Q: The target is an RNA-binding protein from Flavobacteriia, possibly a single domain of it: MTEALNDFKAQNKLQKGFARVDVETAWKEVMGNGIMTYTTQIKYSGTTLFISLSSSVLREELLYGRTKIMENLNKHLGSDMIEKLVLR

The starting binder is a nanobody: EVQLLESGGGEVQPGGSLRLSCAASGFRFEFSEMSWYRQAPGKQREWVSTITGRGNTDYAESVKGRFTISRDNAKNTLYLQMSSLRAEDTAVYYCATEFYDPSSPVGRAQSYWGQGTLVTVKP

Modelled complex:
Amino acid sequence: MTEALNDFKAQNKLQKGFARVDVETAWKEVMGNGIMTYTTQIKYSGTTLFISLSSSVLREELLYGRTKIMENLNKHLGSDMIEKLVLR
Amino acid sequence: EVQLLESGGGEVQPGGSLRLSCAASGFRFEFSEMSWYRQAPGKQREWVSTITGRGNTDYAESVKGRFTISRDNAKNTLYLQMSSLRAEDTAVYYCATEFYDPSSPVGRAQSYWGQGTLVTVKP
């Protein structure tokens, strides 16, 4: 029991590390270089993806499509890893 | 719908100059990364230059110092100022972009290309 739980915890920590890298890569690949030029920070914490943008006009435009962006990111990832997308 | 239309091609003497234009519509031009490519007869399409939405530029080594990429976001127009033209610059020049369309069923950024404009540098 204790060994299996510790192995499970170690495996989950690795998976969360890979999940974070995969999510950050997904933003770049789904949104493209144009939007990446205005992206100043990508942070994935828990199941929330935080994106910092250097243009308020772009942020407002992406806010209108936030749900679809999140669906497209999860489609690219192959699972519903993102439950909330925050544009700041 | 995305449209890219190149113009300004023609015949020119060696050492001459031309300015190419690319009129863009159907997307938010200011947030796009825009590029020029060219394809000589019998050769593969090659990258020439790229300009970001913020105005940062990059060039293929073969054109550095001779070509200048620029954009006018108010007119949704991309430019390529070509000078000191050589016979090896003879090609069809293409305008290209990659952008994310949230309404597209593909669900990711895609590449879009113009029809091209021919530049011929006389021998």

Numbering each chain sequentially, without an antibody scheme, how does the binder sit?

A: The structures and binding effects here are all computed, with nothing measured at the bench. In the binder's CDR1 loop, F31 rests against target Y38, V57 and L58, R28 forms a salt bridge with target E61, and E33 hydrogen-bonds to target N33. In CDR2, R54 lies along target T37 and Y38. In CDR3, Y100 nestles against target V30, M31 and I69, while R108 and A109 meet target V30.

Q: The first trial is E30→R in the binder. Tighter, looser or the same binding?

A: About the same, by prediction, so the starting design stays. E30 hydrogen-bonds to target Y38 through its backbone, whereas arginine only grazes target Y38 and V57. Neither that bond nor the negative charge seems essential.

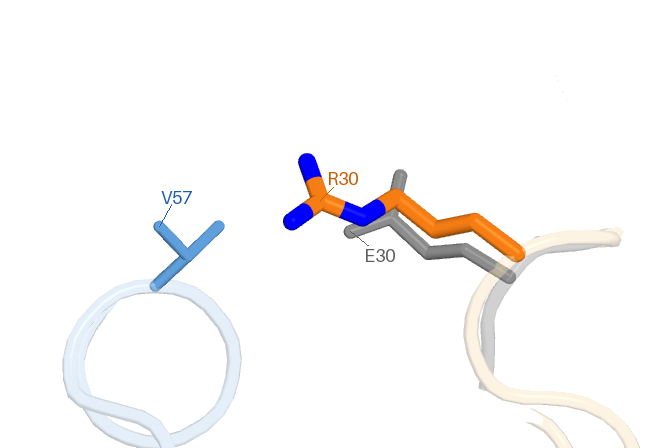
E30→R beside target V57, with the old side chain gray, the new one orange and the target blue. These views use one predicted model apiece and draw its polar contacts as dashes; the description keeps to bonds found in a majority of the models.

Q: Gain, loss or no change from R28→Y/R54→W?

A: A large predicted loss. The arginines supplied the salt bridge to target E61 and a hydrogen bond to target S54, and the variant has no reliable placement. Bulky rings may suit these polar spots poorly, though either mutation could be responsible.

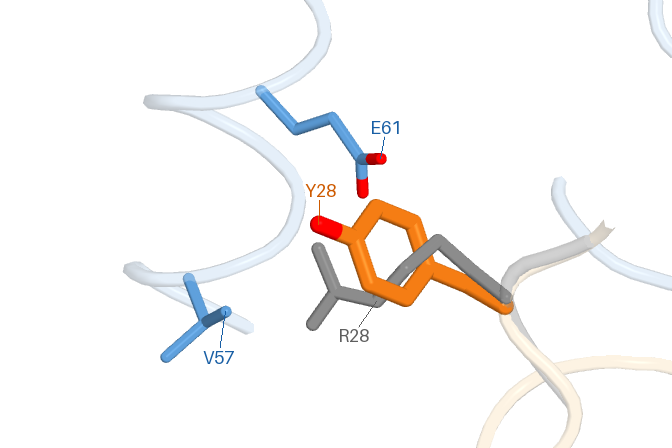
R28→Y near target V57 and E61, overlaid on the earlier pose.

Q: Does the nanobody bind better with F31→Y/R108→Y?

A: No, it is predicted to be far worse. F31 sat among target Y38, V57 and L58, and R108 against target V30. Burying a hydroxyl in F31's greasy patch could be costly, but the new pose is too uncertain to tell.

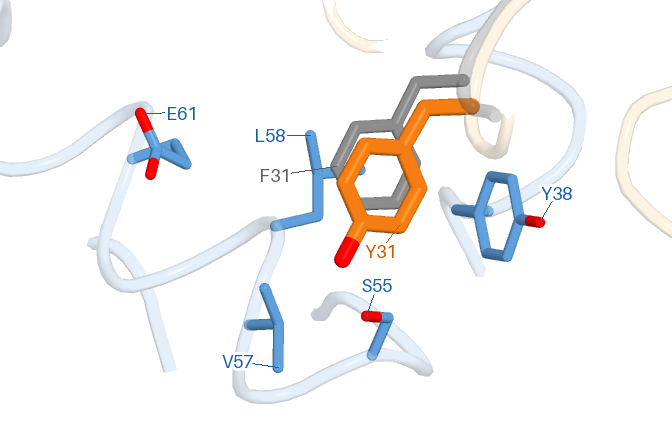
F31→Y among target Y38, S55, V57, L58 and E61.

Q: If Y100→M/P105→Y were built, would it beat the best design so far?

A: Probably not; it is expected to fall far short, with no dependable pose. Methionine lacks the ring that Y100 sets against target V30, M31 and I69, and the hydroxyl for bonding to target N72. P105 only brushed target K75, but replacing a proline could also alter the loop.

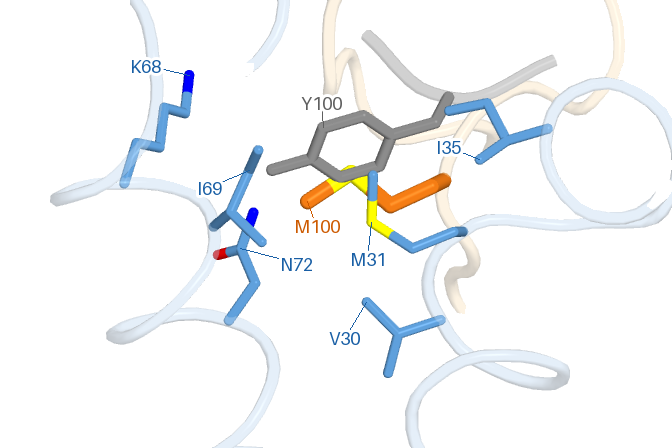
Y100→M with target V30, M31, I35, K68, I69 and N72.

Q: Does S32→A/E98→Q retain, exceed or fall short of the starting design's binding?

A: It falls far short in the prediction and cannot be placed with confidence. S32 hardly reached target G34, and E98 skimmed target G32 and N33. Such faint contacts do not explain the drop.

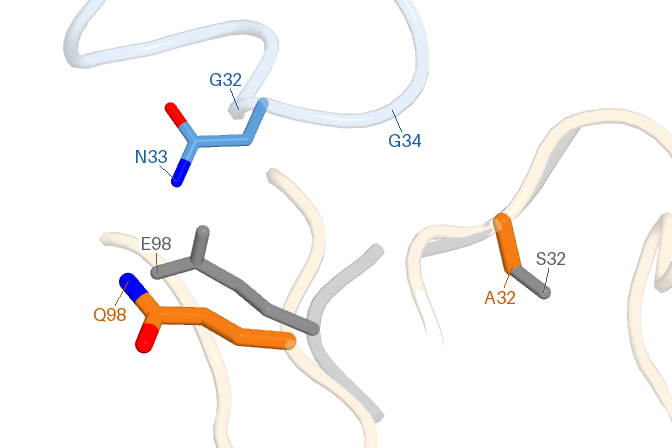
S32→A/E98→Q near target G32, N33 and G34, overlaid on the earlier pose.

Q: How does F31→L/S32→K change affinity?

A: It lowers predicted affinity sharply and leaves the pose unresolved. Leucine stays hydrophobic but gives up the flat ring that met target Y38, V57 and L58. Lysine brings a long, charged chain where a small serine sat near target G34. Either might spoil the fit.

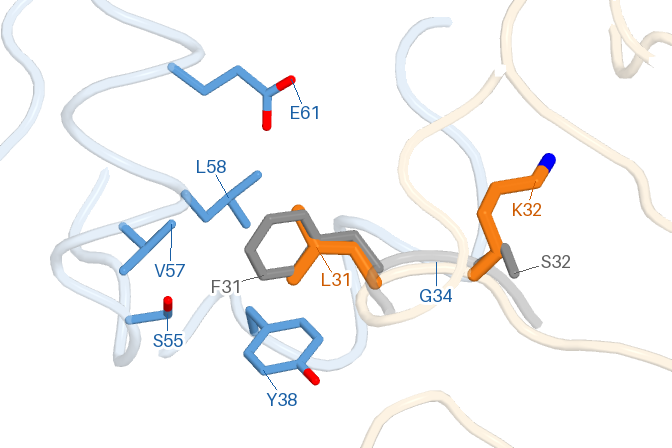
F31→L/S32→K on the earlier pose, with target G34, Y38, S55, V57, L58 and E61.

Q: What is the verdict on T52→Y/E98→T: tighter, looser or the same?

A: Much looser, as modelled, with no trustworthy pose. T52 lightly touched target T37, as E98 did target G32 and N33. Both trials replacing E98 have fared badly, hinting at a role in loop shape, but neither isolates it.

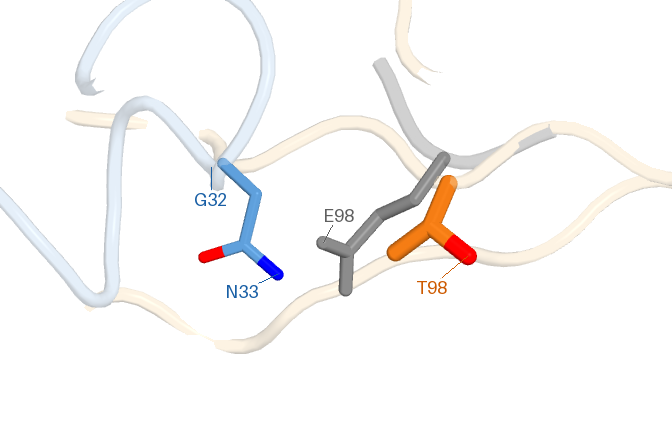
E98→T near target G32 and N33, overlaid on the earlier pose.

Q: Is F99→V a gain, a loss or no change?

A: A predicted gain, making this the best design so far. Neither side chain has steady contact with the target, but binder R108 now also leans on target E29. The smaller, branched valine may act indirectly, by changing how CDR3 settles.

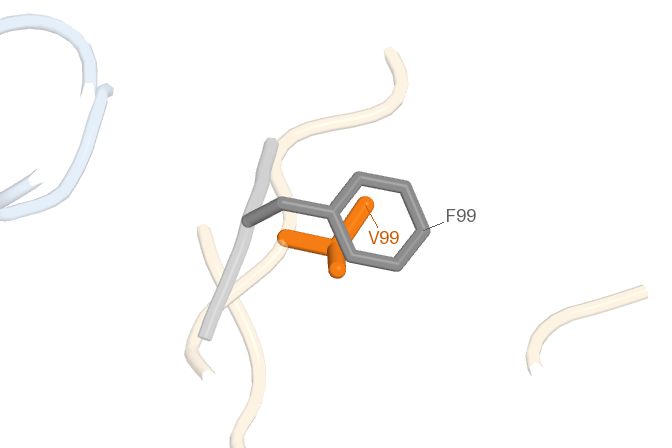
F99→V, with no target residue near enough to draw.

Q: With V99 carried forward, does G107→S improve binding?

A: No, predicted binding is worse. Glycine sat just within reach of target V30 and N72. Serine presses against N72, but two hydrogen bonds disappear: binder P102's backbone to target N72, and binder R108 to target E29's backbone. A side chain here may displace the loop.

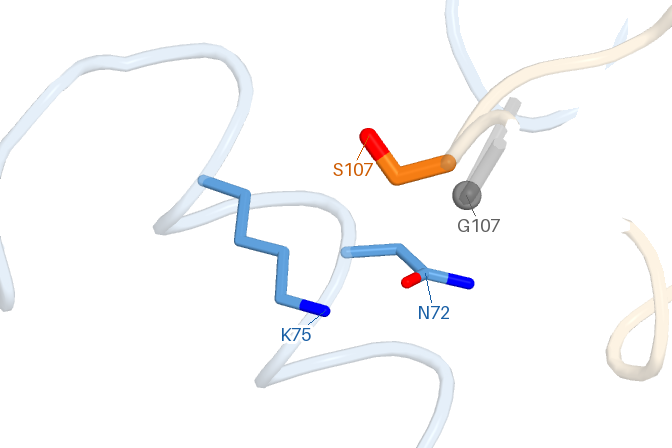
G107→S beside target N72 and K75.

Q: Would R28→T/R54→K, if built, outdo the best design so far?

A: Most likely, yes; predicted binding improves and both mutations are kept. T28 replaces the salt bridge to target E61 with a hydrogen bond and close contact. K54 preserves arginine's contacts with target T37, Y38 and S54, and binder P102 gains contact with target I69. Shorter polar side chains seem sufficient, though the credit cannot be divided.

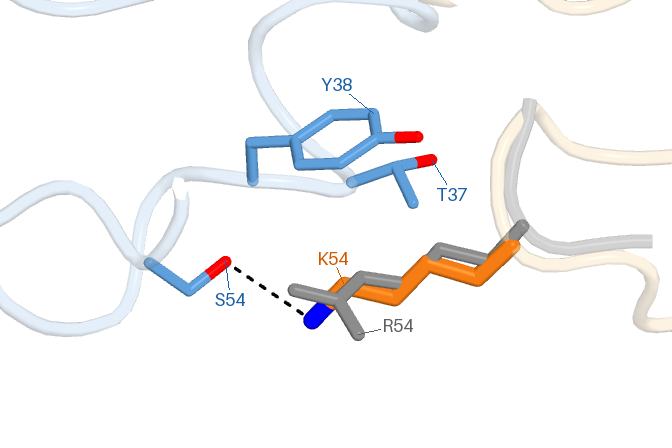
R54→K with target T37, Y38 and S54.

Q: Does T28→N/P102→N match, exceed or fall short of that design?

A: It is computed to fall far short, with no clear pose. T28 bonded to target E61, while P102 lay against target K68 and I69 and bonded to target N72 through its backbone. Asparagine lacks proline's rigid, nonpolar ring, which may matter, but the mutation at 28 could contribute too.

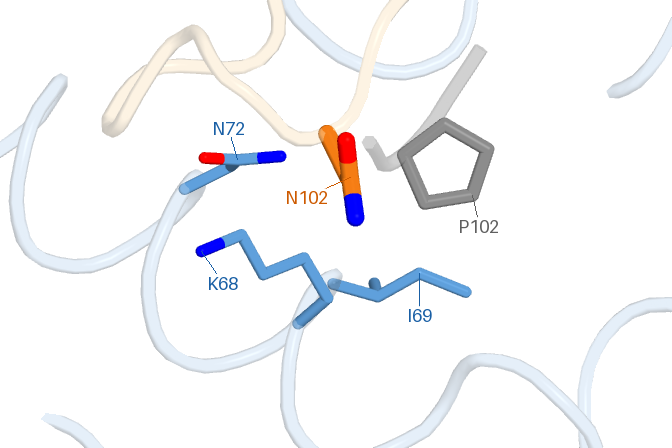
P102→N on the earlier pose, with target K68, I69 and N72.

Q: What does G107→I do to affinity?

A: It is expected to lower it. Isoleucine reaches target N72, K75 and H76, and binder A109 gains a backbone bond with target E29. However, binder P102 loses its hold on target I69 and N72, and binder P105 its backbone bond to target K75. As with serine, new contact seems to come at the cost of the loop's seating.

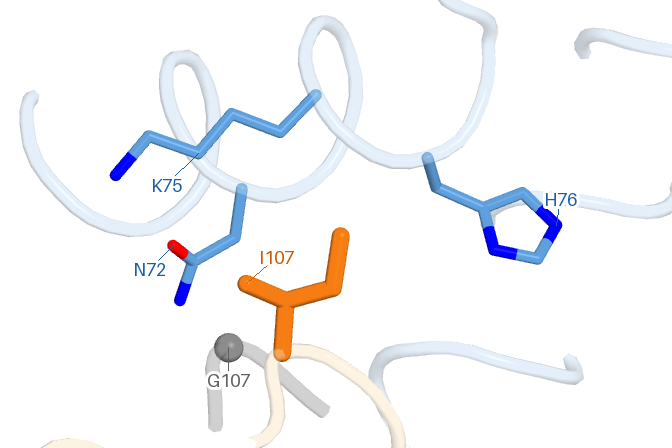
G107→I against target N72, K75 and H76.

Q: Tighter, looser or the same with E30→I/K54→G?

A: Looser, by prediction. I30 makes a backbone hydrogen bond to target Y38, which E30 only skims in the best design so far. Glycine, though, gives up lysine's packing against target T37 and Y38 and its bond to target S54, plausibly the greater cost.

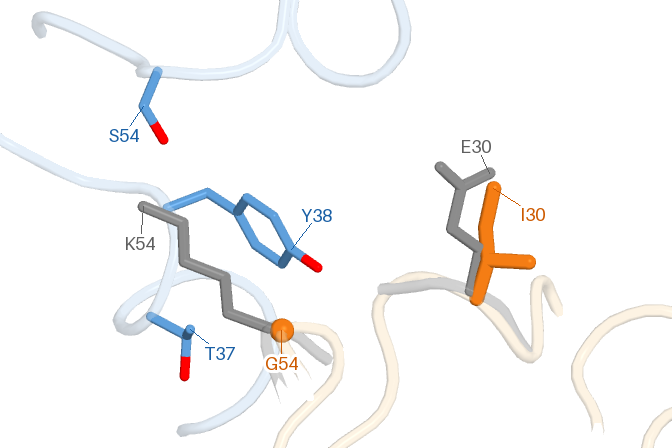
E30→I/K54→G with target T37, Y38 and S54.

Q: Does T52→N/D101→L bring a gain, a loss or no change?

A: A predicted gain, and both join the best design so far. N52 settles against target T37, which threonine scarcely touched. Binder position 101 has no steady target contact before or after, and binder P102 loses its contacts with target I69 and N72. The closer fit at T37 may help, but contacts alone do not account for the result.

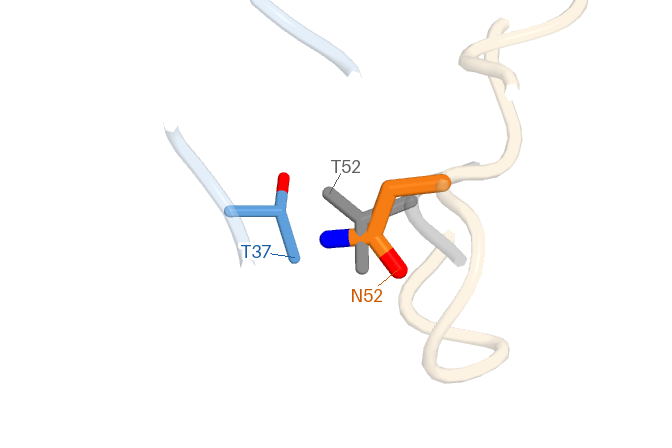
T52→N beside target T37.

Q: Is binding better with T28→Y/F31→W?

A: No, it is modelled as worse. Tryptophan keeps phenylalanine's contacts with target Y38, V57 and L58 and extends to target E61. Y28 barely reaches E61, losing threonine's hydrogen bond. That loss or the added bulk could be responsible.

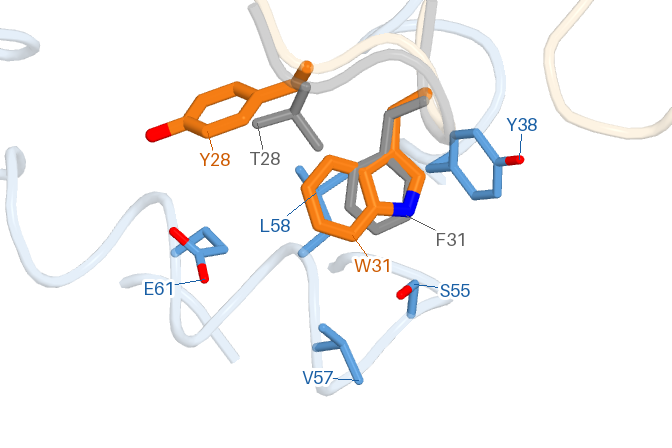
T28→Y/F31→W with target Y38, S55, V57, L58 and E61.

Q: Supposing N52→Y/Y100→N were made, would it beat the best design so far?

A: Probably not; predicted binding is far weaker and the pose uncertain. Asparagine seems too small and polar to cover target V30, M31 and I69 as Y100 did, while tyrosine at 52 may fit poorly beside target T37.

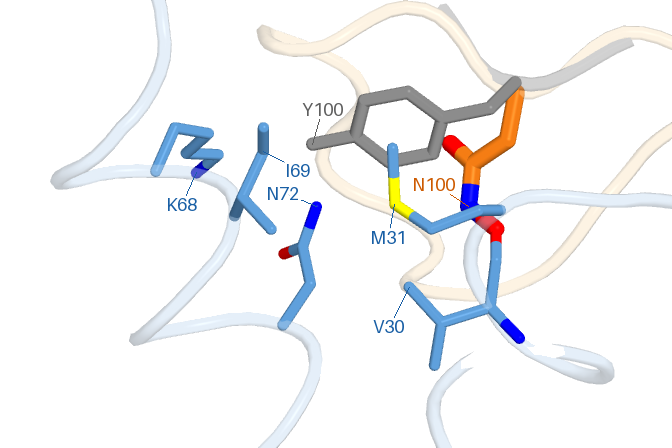
Y100→N with target V30, M31, K68, I69 and N72.

Q: Does E98→L/Y100→L retain, exceed or fall short of the best binding so far?

A: It is predicted to fall far short, without a credible pose. Leucine is hydrophobic but cannot reproduce Y100's ring or its hydrogen bond to target N72. Greasiness alone may be insufficient, although replacing E98, near target G32 and N33, clouds that reading.

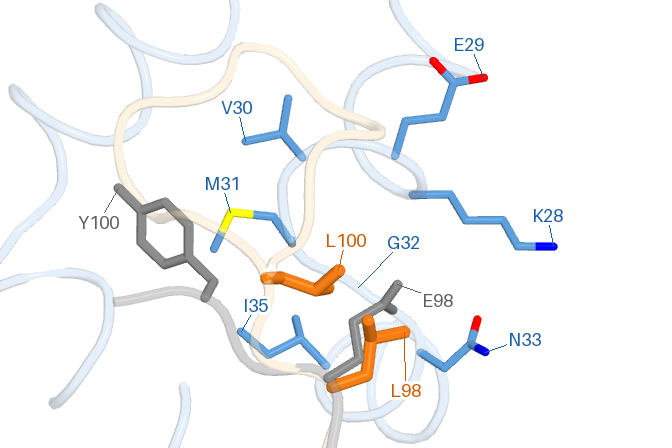
E98→L/Y100→L on the earlier pose, with target K28 through N33 and I35.

Q: How does affinity respond to N52→F/G107→A?

A: Computed affinity drops steeply. Phenylalanine loosens the contact asparagine had with target T37, while alanine adds contact with target N72 and K75. This fits a preference for glycine at 107, though the ring at 52 may share the blame.

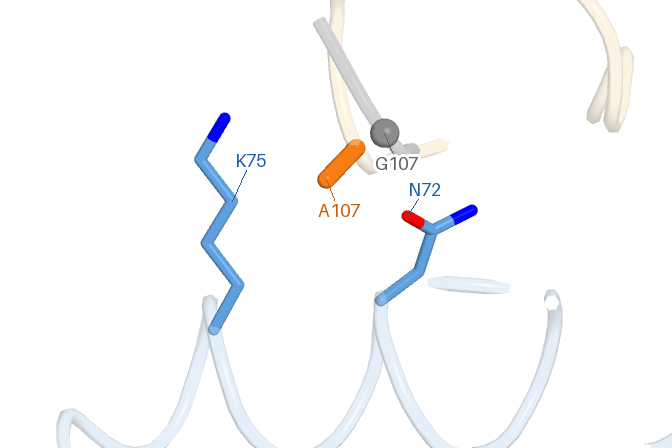
G107→A beside target N72 and K75.

Q: And N52→R/A109→V: tighter, looser or the same?

A: Looser, according to the prediction. Valine keeps alanine's backbone bond with target V30 and adds packing against target V30, M31 and G32, but arginine only grazes target T37. Either the weaker contact at T37 outweighs that packing, or valine itself is unhelpful.

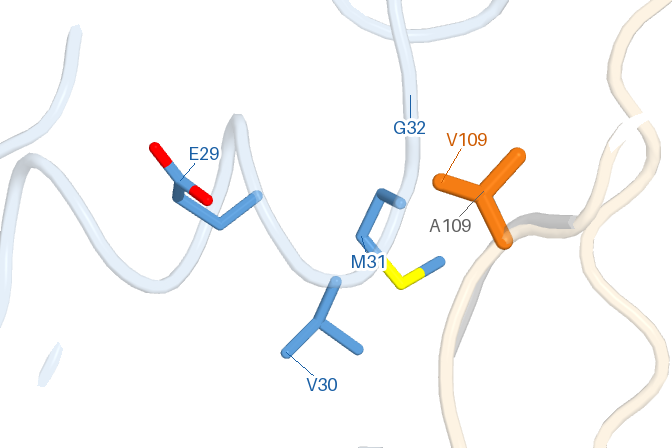
A109→V with target E29, V30, M31 and G32.

Q: Which design comes out best overall?

A: The one carrying R28→T/T52→N/R54→K/F99→V/D101→L. It is predicted to bind far better than the start, and its interface is modelled with confidence.

Its sequence is: EVQLLESGGGEVQPGGSLRLSCAASGFTFEFSEMSWYRQAPGKQREWVSTINGKGNTDYAESVKGRFTISRDNAKNTLYLQMSSLRAEDTAVYYCATEVYLPSSPVGRAQSYWGQGTLVTVKP

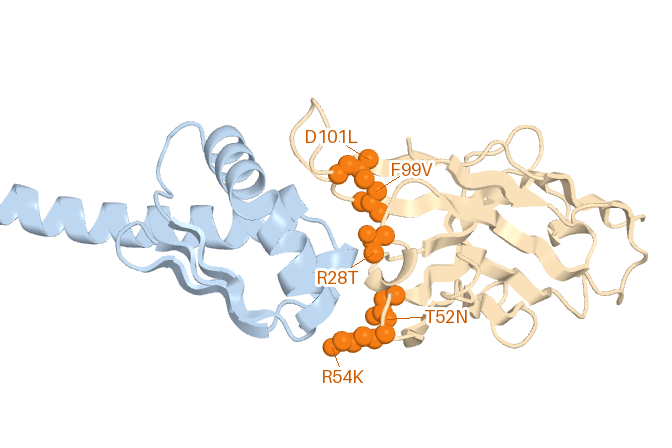
The final complex, with the target pale blue, the binder pale orange and the mutated side chains as orange spheres.

Q: What does this target want from a binder?

A: The predictions favor two aromatic anchors on hydrophobic parts of the target's helices: binder F31 against target Y38, V57 and L58, and binder Y100 against target V30, M31 and I69, with a hydrogen bond to target N72. Every replacement of either fares worse, though always alongside a second mutation.

Around them, they favor polar binder side chains: T28 bonding to target E61, N52 against target T37, and K54 along target T37 and Y38. Backbone hydrogen bonds join binder G53 to target Y38 and binder A109 to target V30. Within CDR3, valine is preferred to phenylalanine at 99 despite having no steady target contact, while L101 is supported only together with N52.

They argue against adding a side chain at binder G107 and, less directly, against large rings at 28, 52 or 54 and against replacing E98 or P102. Extra contact at one residue is a poor guide here unless the rest of the loop stays well seated.